Biochemist: The target is a STAS-like domain-containing protein from a Hyphomicrobiales bacterium, possibly just one domain of it.

Target sequence: MIRVLDIVPSADTTEQGLALLTHLLRGLRQEGDVVISFDGLRTATPSFVNASFVELLRDYPLEEIKRRVKVVKSTRLINEVIKERLFREAKLRAA

Starting nanobody, numbered sequentially along the chain: QVQLVESGGGLVQAGGSLRLSCAASGYIDSDYTIGWFRQAPGKEREGVAAMYIGFGFALYADSVKGRFTISRDKGKNTVYLQMDSLKPEDTATYYCAAGRGFLAPKGYSQWGQGTQVTVSS

Here is the predicted structure of the unmutated complex.
Amino acid sequence: MIRVLDIVPSADTTEQGLALLTHLLRGLRQEGDVVISFDGLRTATPSFVNASFVELLRDYPLEEIKRRVKVVKSTRLINEVIKERLFREAKLRAA
Amino acid sequence: QVQLVESGGGLVQAGGSLRLSCAASGYIDSDYTIGWFRQAPGKEREGVAAMYIGFGFALYADSVKGRFTISRDKGKNTVYLQMDSLKPEDTATYYCAAGRGFLAPKGYSQWGQGTQVTVSS
Repeated sequence: MIRVLDIVPSADTTEQGLALLTHLLRGLRQEGDVVISFDGLRTATPSFVNASFVELLRDYPLEEIKRRVKVVKSTRLINEVIKERLFREAKLRAA
Repeated sequence: QVQLVESGGGLVQAGGSLRLSCAASGYIDSDYTIGWFRQAPGKEREGVAAMYIGFGFALYADSVKGRFTISRDKGKNTVYLQMDSLKPEDTATYYCAAGRGFLAPKGYSQWGQGTQVTVSS
């Protein structure tokens, strides 16, 4: 399990998102699911989400990300930003 | 279109170091990644390290993390792979590539010719 606050002090910047991206890619290159905890966070910016979750689309199809990346201890606001940014970008790349 | 030329390969003893260079000709979009890949005989080509050009953000395969370092000289349009603490398992043909992937070869559209790295025990 990867805890966001163990990696970065907040979920606000592109640089913080890129730090999380490294851990997500490492997890996805192994077998099994990647579990990400947002424990202690109420929000995440689009910049953070774009630089972390959305960038996974460079190496992984949306269907694999949906199946293998599990977000826990999150909020509705965080989940909505992740879903909206990820699905929007996957749709644009498929066009 | 960008053209990529690798150099710096050779024979080295285990525990030694090598520095590979990837000279790029032409423009590289800031949204591109320059990646280093390797292929040993009888194995599939695998990603070793990648650099996101716009931010200089670096990614590494687990097998080389802590031993290999990717860096860039923007003035020379050149990306380097510093390989320290080399092991016989690192023996392979090393390729530089440009594209929009990270460590997956499918995201790369332009490839160099390769340079041989041989690590003897």

Structural biologist: Every structure and outcome here is a computed prediction rather than a measurement.

Biochemist: What does F102->R do in the nanobody's CDR3?

Structural biologist: It is expected to hurt. F102 rests against the target's L21, L25, E55, R58 and D59, and its backbone hydrogen-bonds to D59. With arginine, no reliable pose emerges. A charged group probably suits the two leucines poorly, despite the acids nearby.

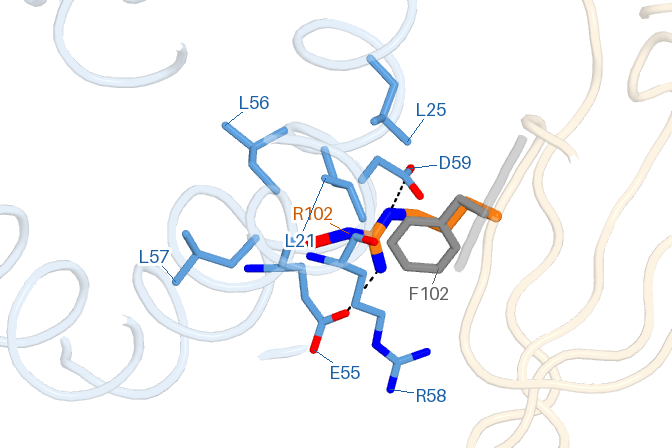
F102->R near target L21, L25, E55, R58 and D59, with the old side chain gray, the new one orange and target residues blue. In every panel, a dashed line is a polar contact in that particular model; the description keeps to bonds found in a majority of the models.

Biochemist: And the CDR3 pair R100->Y/F102->R?

Structural biologist: This variant is predicted to bind worse than the parent. R100 makes a backbone hydrogen bond to target R58, but the variant's placement is uncertain. Since F102->R hurts alone, the tyrosine's effect is unclear.

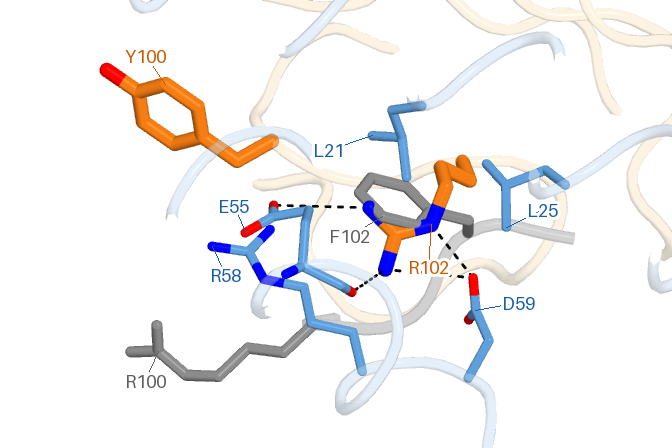
R100->Y/F102->R beside target L21, L25, E55, R58 and D59.

Biochemist: In CDR2, what about F55->Y/A58->T?

Structural biologist: The prediction is worse binding. The binder's F55 lies against target T14 and L18, while its A58 has no consistent contact. The variant has no dependable pose, and either replacement could be responsible.

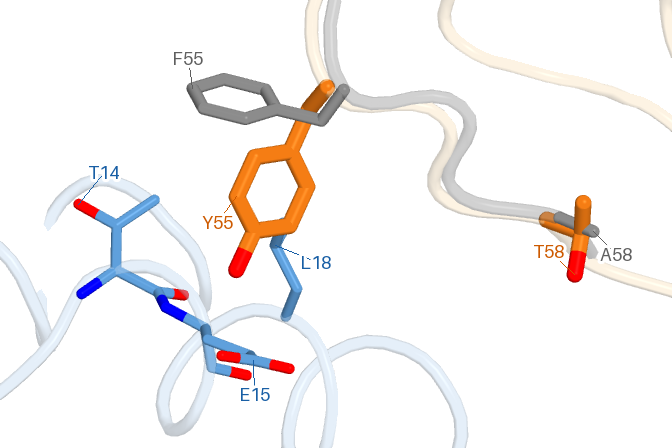
F55->Y/A58->T laid onto the parent's pose, near target T14, E15 and L18.

Biochemist: How does L103->T fare in CDR3?

Structural biologist: It is expected to hurt. L103 leans on target R29 and hydrogen-bonds to D59 through its backbone. Threonine leaves the docking unresolved; perhaps its short, beta-branched side chain fits this loop poorly.

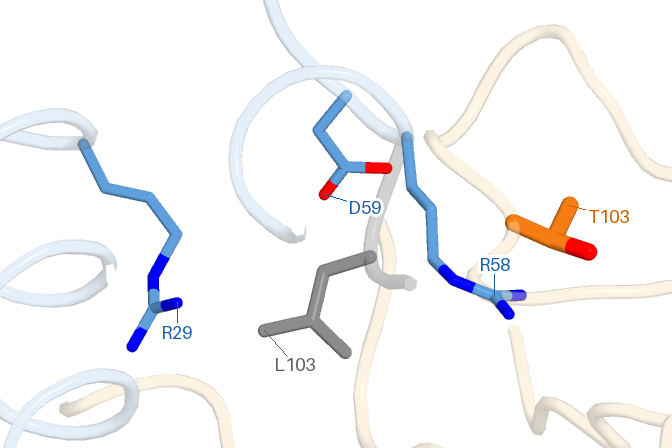
L103->T laid onto the parent's pose, near target R29, R58 and D59.

Biochemist: What about D31->E in CDR1?

Structural biologist: Binding is predicted to be worse. D31 holds target R58 through a salt bridge and a backbone hydrogen bond. Glutamate keeps the charge but yields no trustworthy pose, suggesting that side-chain length matters too.

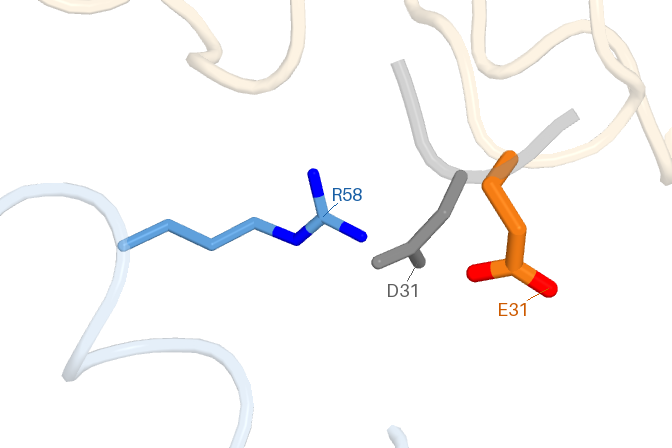
D31->E beside target R58.

Biochemist: And Y52->R/F102->L, across CDR2 and CDR3?

Structural biologist: That variant is predicted to bind better and becomes the parent. Y52 packs against and hydrogen-bonds to target R58. R52 keeps the packing and trades the hydrogen bond for a salt bridge with target E55, though it puts a like charge beside R58.

L102 retains the phenylalanine's contacts except with E55, and binder F55 loses touch with target T14. The salt bridge and a still-hydrophobic position 102 are plausible reasons, but neither replacement can be credited alone.

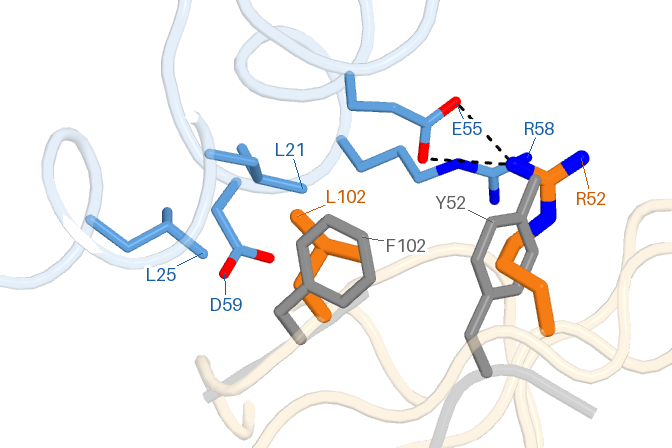
Y52->R/F102->L among target L21, L25, E55, R58 and D59.

Biochemist: On that parent, what does D31->H do?

Structural biologist: It is expected to hurt. Histidine keeps the backbone hydrogen bond to target R58 but loses the salt bridge. Binder T33 gains a hydrogen bond to R58, apparently too little to make up for the missing negative charge.

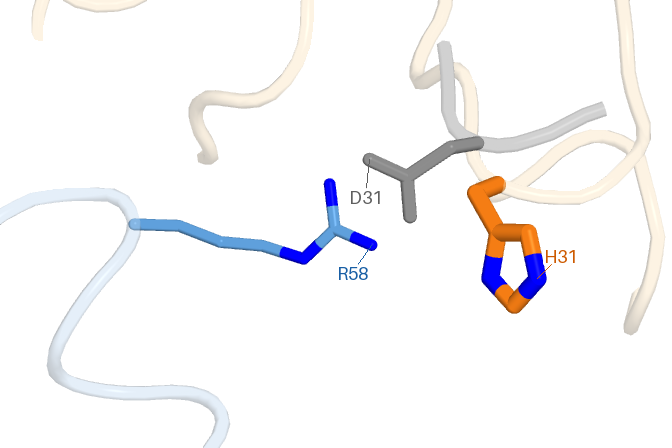
D31->H next to target R58.

Biochemist: How about L103->K?

Structural biologist: Predicted binding is about the same, so leucine stays. In this parent, L103 contributes its backbone hydrogen bond to target D59, which lysine preserves while bringing a positive charge near target R29. Binder F55 gains packing on target T14, L18 and E55, and binder D62 stops packing on target R26. These shifts may offset each other.

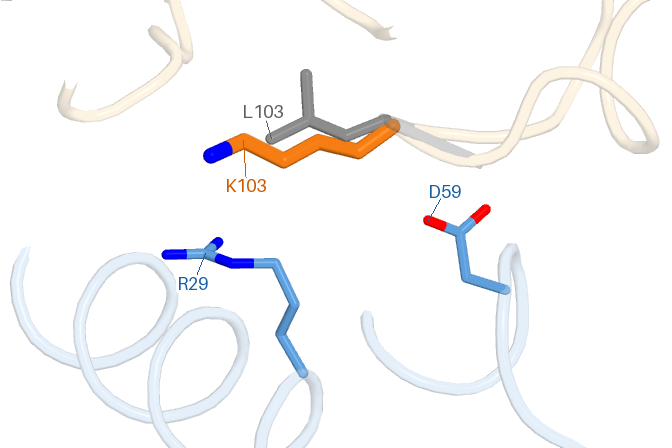
L103->K with target R29 and D59.

Biochemist: What happens with L102->Q?

Structural biologist: The variant is predicted to bind far worse. L102 nestles against target L21, L25, R58 and D59, whereas glutamine gives no convincing pose. Its amide would probably give up hydrogen bonds to water for little return beside the leucines.

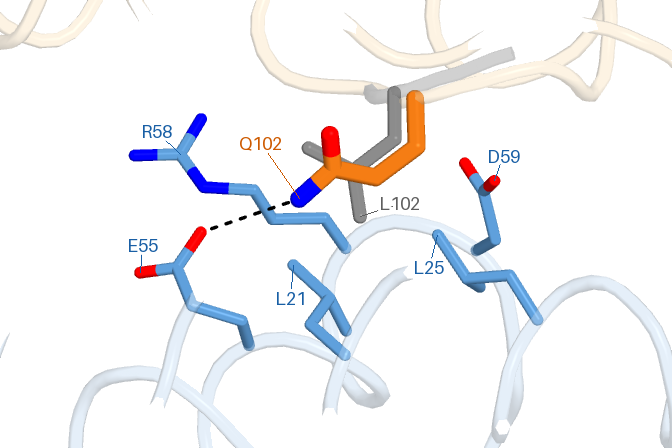
L102->Q near target L21, L25, E55, R58 and D59.

Biochemist: And A104->Y in CDR3?

Structural biologist: Tyrosine is expected to hurt. Like alanine, it touches target D59 and hydrogen-bonds to it through the backbone, so the ring finds no new partner. Binder F55 regains target T14, while binder D62 loses its packing on target R26. These contacts don't clearly explain the decline.

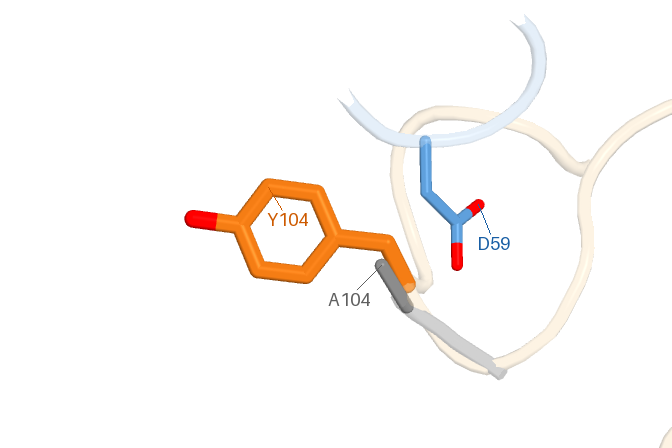
A104->Y beside target D59.

Biochemist: What about L102->N?

Structural biologist: Worse binding is predicted. Leucine's packing on target L21 and L25 gives way to an uncertain pose. Asparagine is close to leucine in size, which points to polarity as the problem.

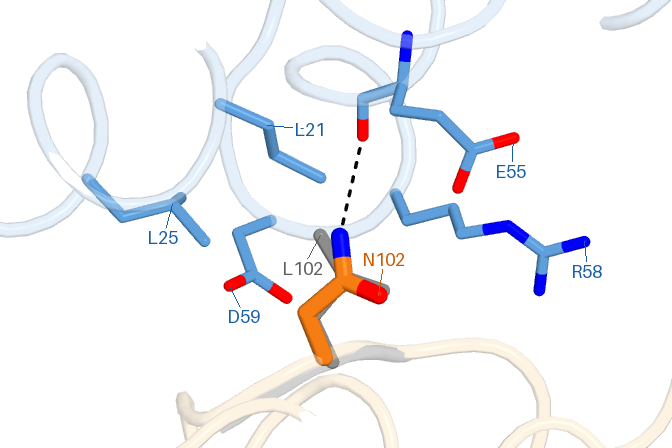
L102->N near target L21, L25, E55, R58 and D59.

Biochemist: Next door, what does G101->P do?

Structural biologist: It is expected to hurt badly. G101 only grazes target R58 and D59, yet with proline the binder can't be placed reliably. Proline restricts the backbone and lacks an amide hydrogen, so it may distort the stretch of CDR3 that hydrogen-bonds to those residues.

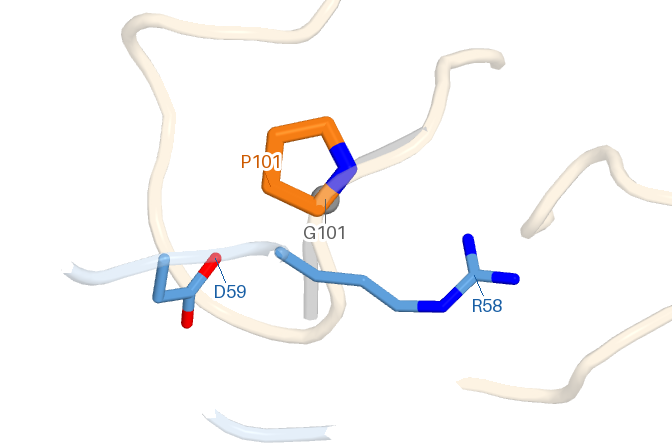
G101->P laid onto the parent's pose, near target R58 and D59.

Biochemist: How does F57->W fare in CDR2?

Structural biologist: That variant is predicted to bind worse. F57 covers target L18 and L21, and tryptophan produces no settled pose. It is still hydrophobic, but may be too bulky against this helix.

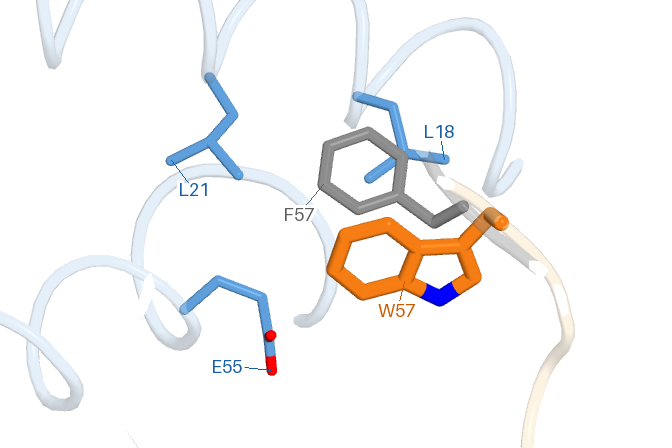
F57->W near target L18, L21 and E55.

Biochemist: And A104->R?

Structural biologist: It is expected to help, and is carried forward. Arginine keeps alanine's contacts with target D59, adds a hydrogen bond to that residue's backbone and reaches target Y60. Binder L102 also picks up target E55. A long, flexible hydrogen-bond donor seems to reach partners that alanine and tyrosine miss.

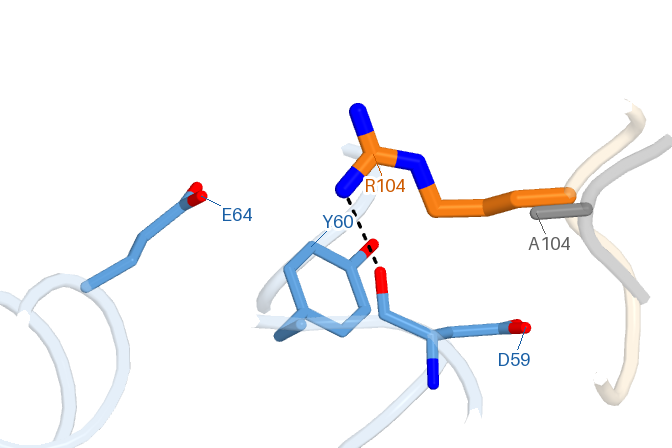
A104->R beside target D59, Y60 and E64.

Biochemist: From there, what about F57->M/R104->S?

Structural biologist: The pair is predicted to bind worse. M57 keeps target L18 but loses L21. S104 retains the alanine-like contacts with target D59, without arginine's extra hydrogen bond or its packing on target Y60. Both sites give something up, so the cost can't be assigned to one.

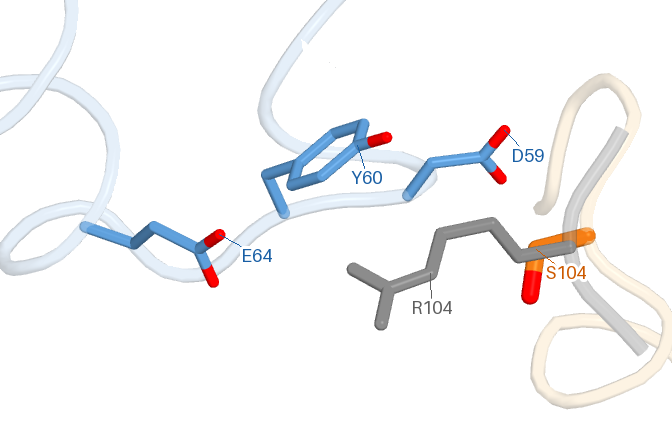
The R104->S site of F57->M/R104->S, with target D59, Y60 and E64.

Biochemist: What does L102->T do?

Structural biologist: Far worse binding is predicted. Here L102 sits against target L25, E55, R58 and D59, and threonine leaves no credible pose. Being shorter and more polar, it probably can't cover the same surface.

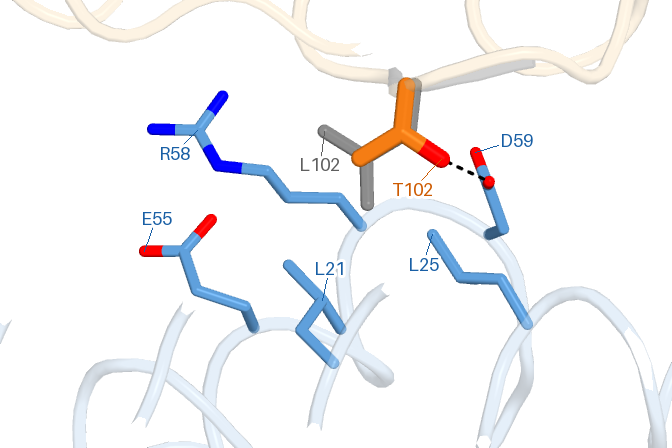
L102->T near target L21, L25, E55, R58 and D59.

Biochemist: How about G54->K in CDR2?

Structural biologist: This variant is predicted to bind far better and becomes the parent. Neither glycine nor lysine makes a lasting contact with the target. Binder F57 shifts from target L21 to T22, and binder L102 lets go of target E55. The contacts don't explain so large a gain; an effect on loop shape or overall charge is only a guess.

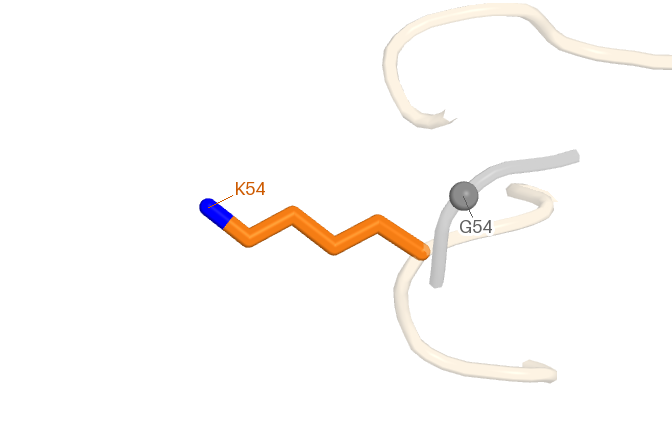
G54->K, with no target residue close enough to be drawn.

Biochemist: And L102->Y?

Structural biologist: It is expected to hurt, so leucine stays. Tyrosine keeps the packing on target L25 and R58 and the backbone hydrogen bond to D59. It adds packing on L21 and a hydrogen bond to E55, but no longer packs on D59. Binder F57 moves from target T22 back to L21, and binder L103 meets target R29. The cause isn't evident, though the new hydrogen bond may not repay the cost of shielding a hydroxyl from water.

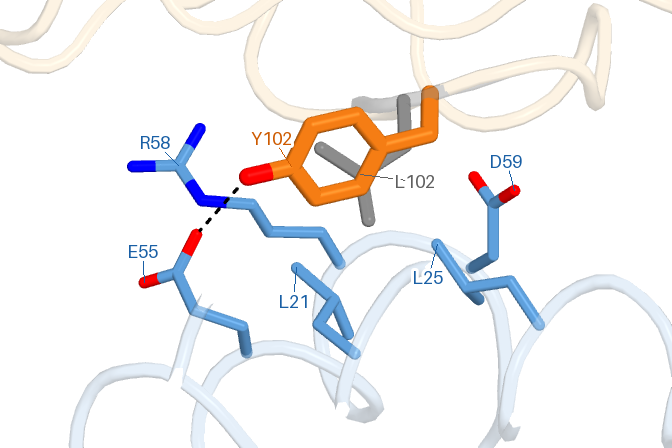
L102->Y among target L21, L25, E55, R58 and D59.

Biochemist: Which design is best overall?

Structural biologist: The one carrying Y52->R/G54->K/F102->L/A104->R. It has a confidently modelled interface and is predicted to bind far better than the start.

Final sequence: QVQLVESGGGLVQAGGSLRLSCAASGYIDSDYTIGWFRQAPGKEREGVAAMRIKFGFALYADSVKGRFTISRDKGKNTVYLQMDSLKPEDTATYYCAAGRGLLRPKGYSQWGQGTQVTVSS

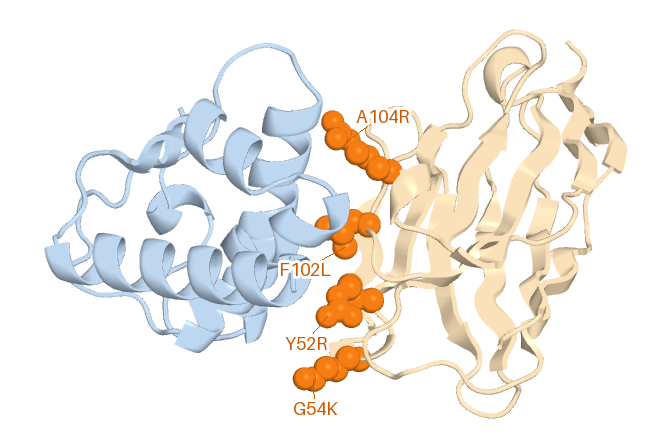
The final complex, with the target pale blue, the binder pale orange and the side chains that differ from the start as orange spheres.

Biochemist: So what does this target want from a binder?

Structural biologist: The predictions favor a close grip on target R58 and D59. Binder D31 forms a salt bridge with R58, and the CDR3 backbone at 100 and 102 to 104 hydrogen-bonds to R58 or D59. Arginine at 104 extends that grip to target Y60, while arginine at 52, introduced together with L102, pairs with target E55.

The target's helical surface at T14, L18, T22 and L25 takes hydrophobic side chains, supplied by binder F55, F57, L59 and L102. Framework D62 pairs with target R26 and R29, though it is never varied. Lysine at 54 is strongly favored without any steady contact.

On the binder, the predictions argue against polar or charged residues at 102, tyrosine included, and against proline at 101, threonine at 103, tyrosine at 104, tryptophan at 57, and glutamate or histidine at 31.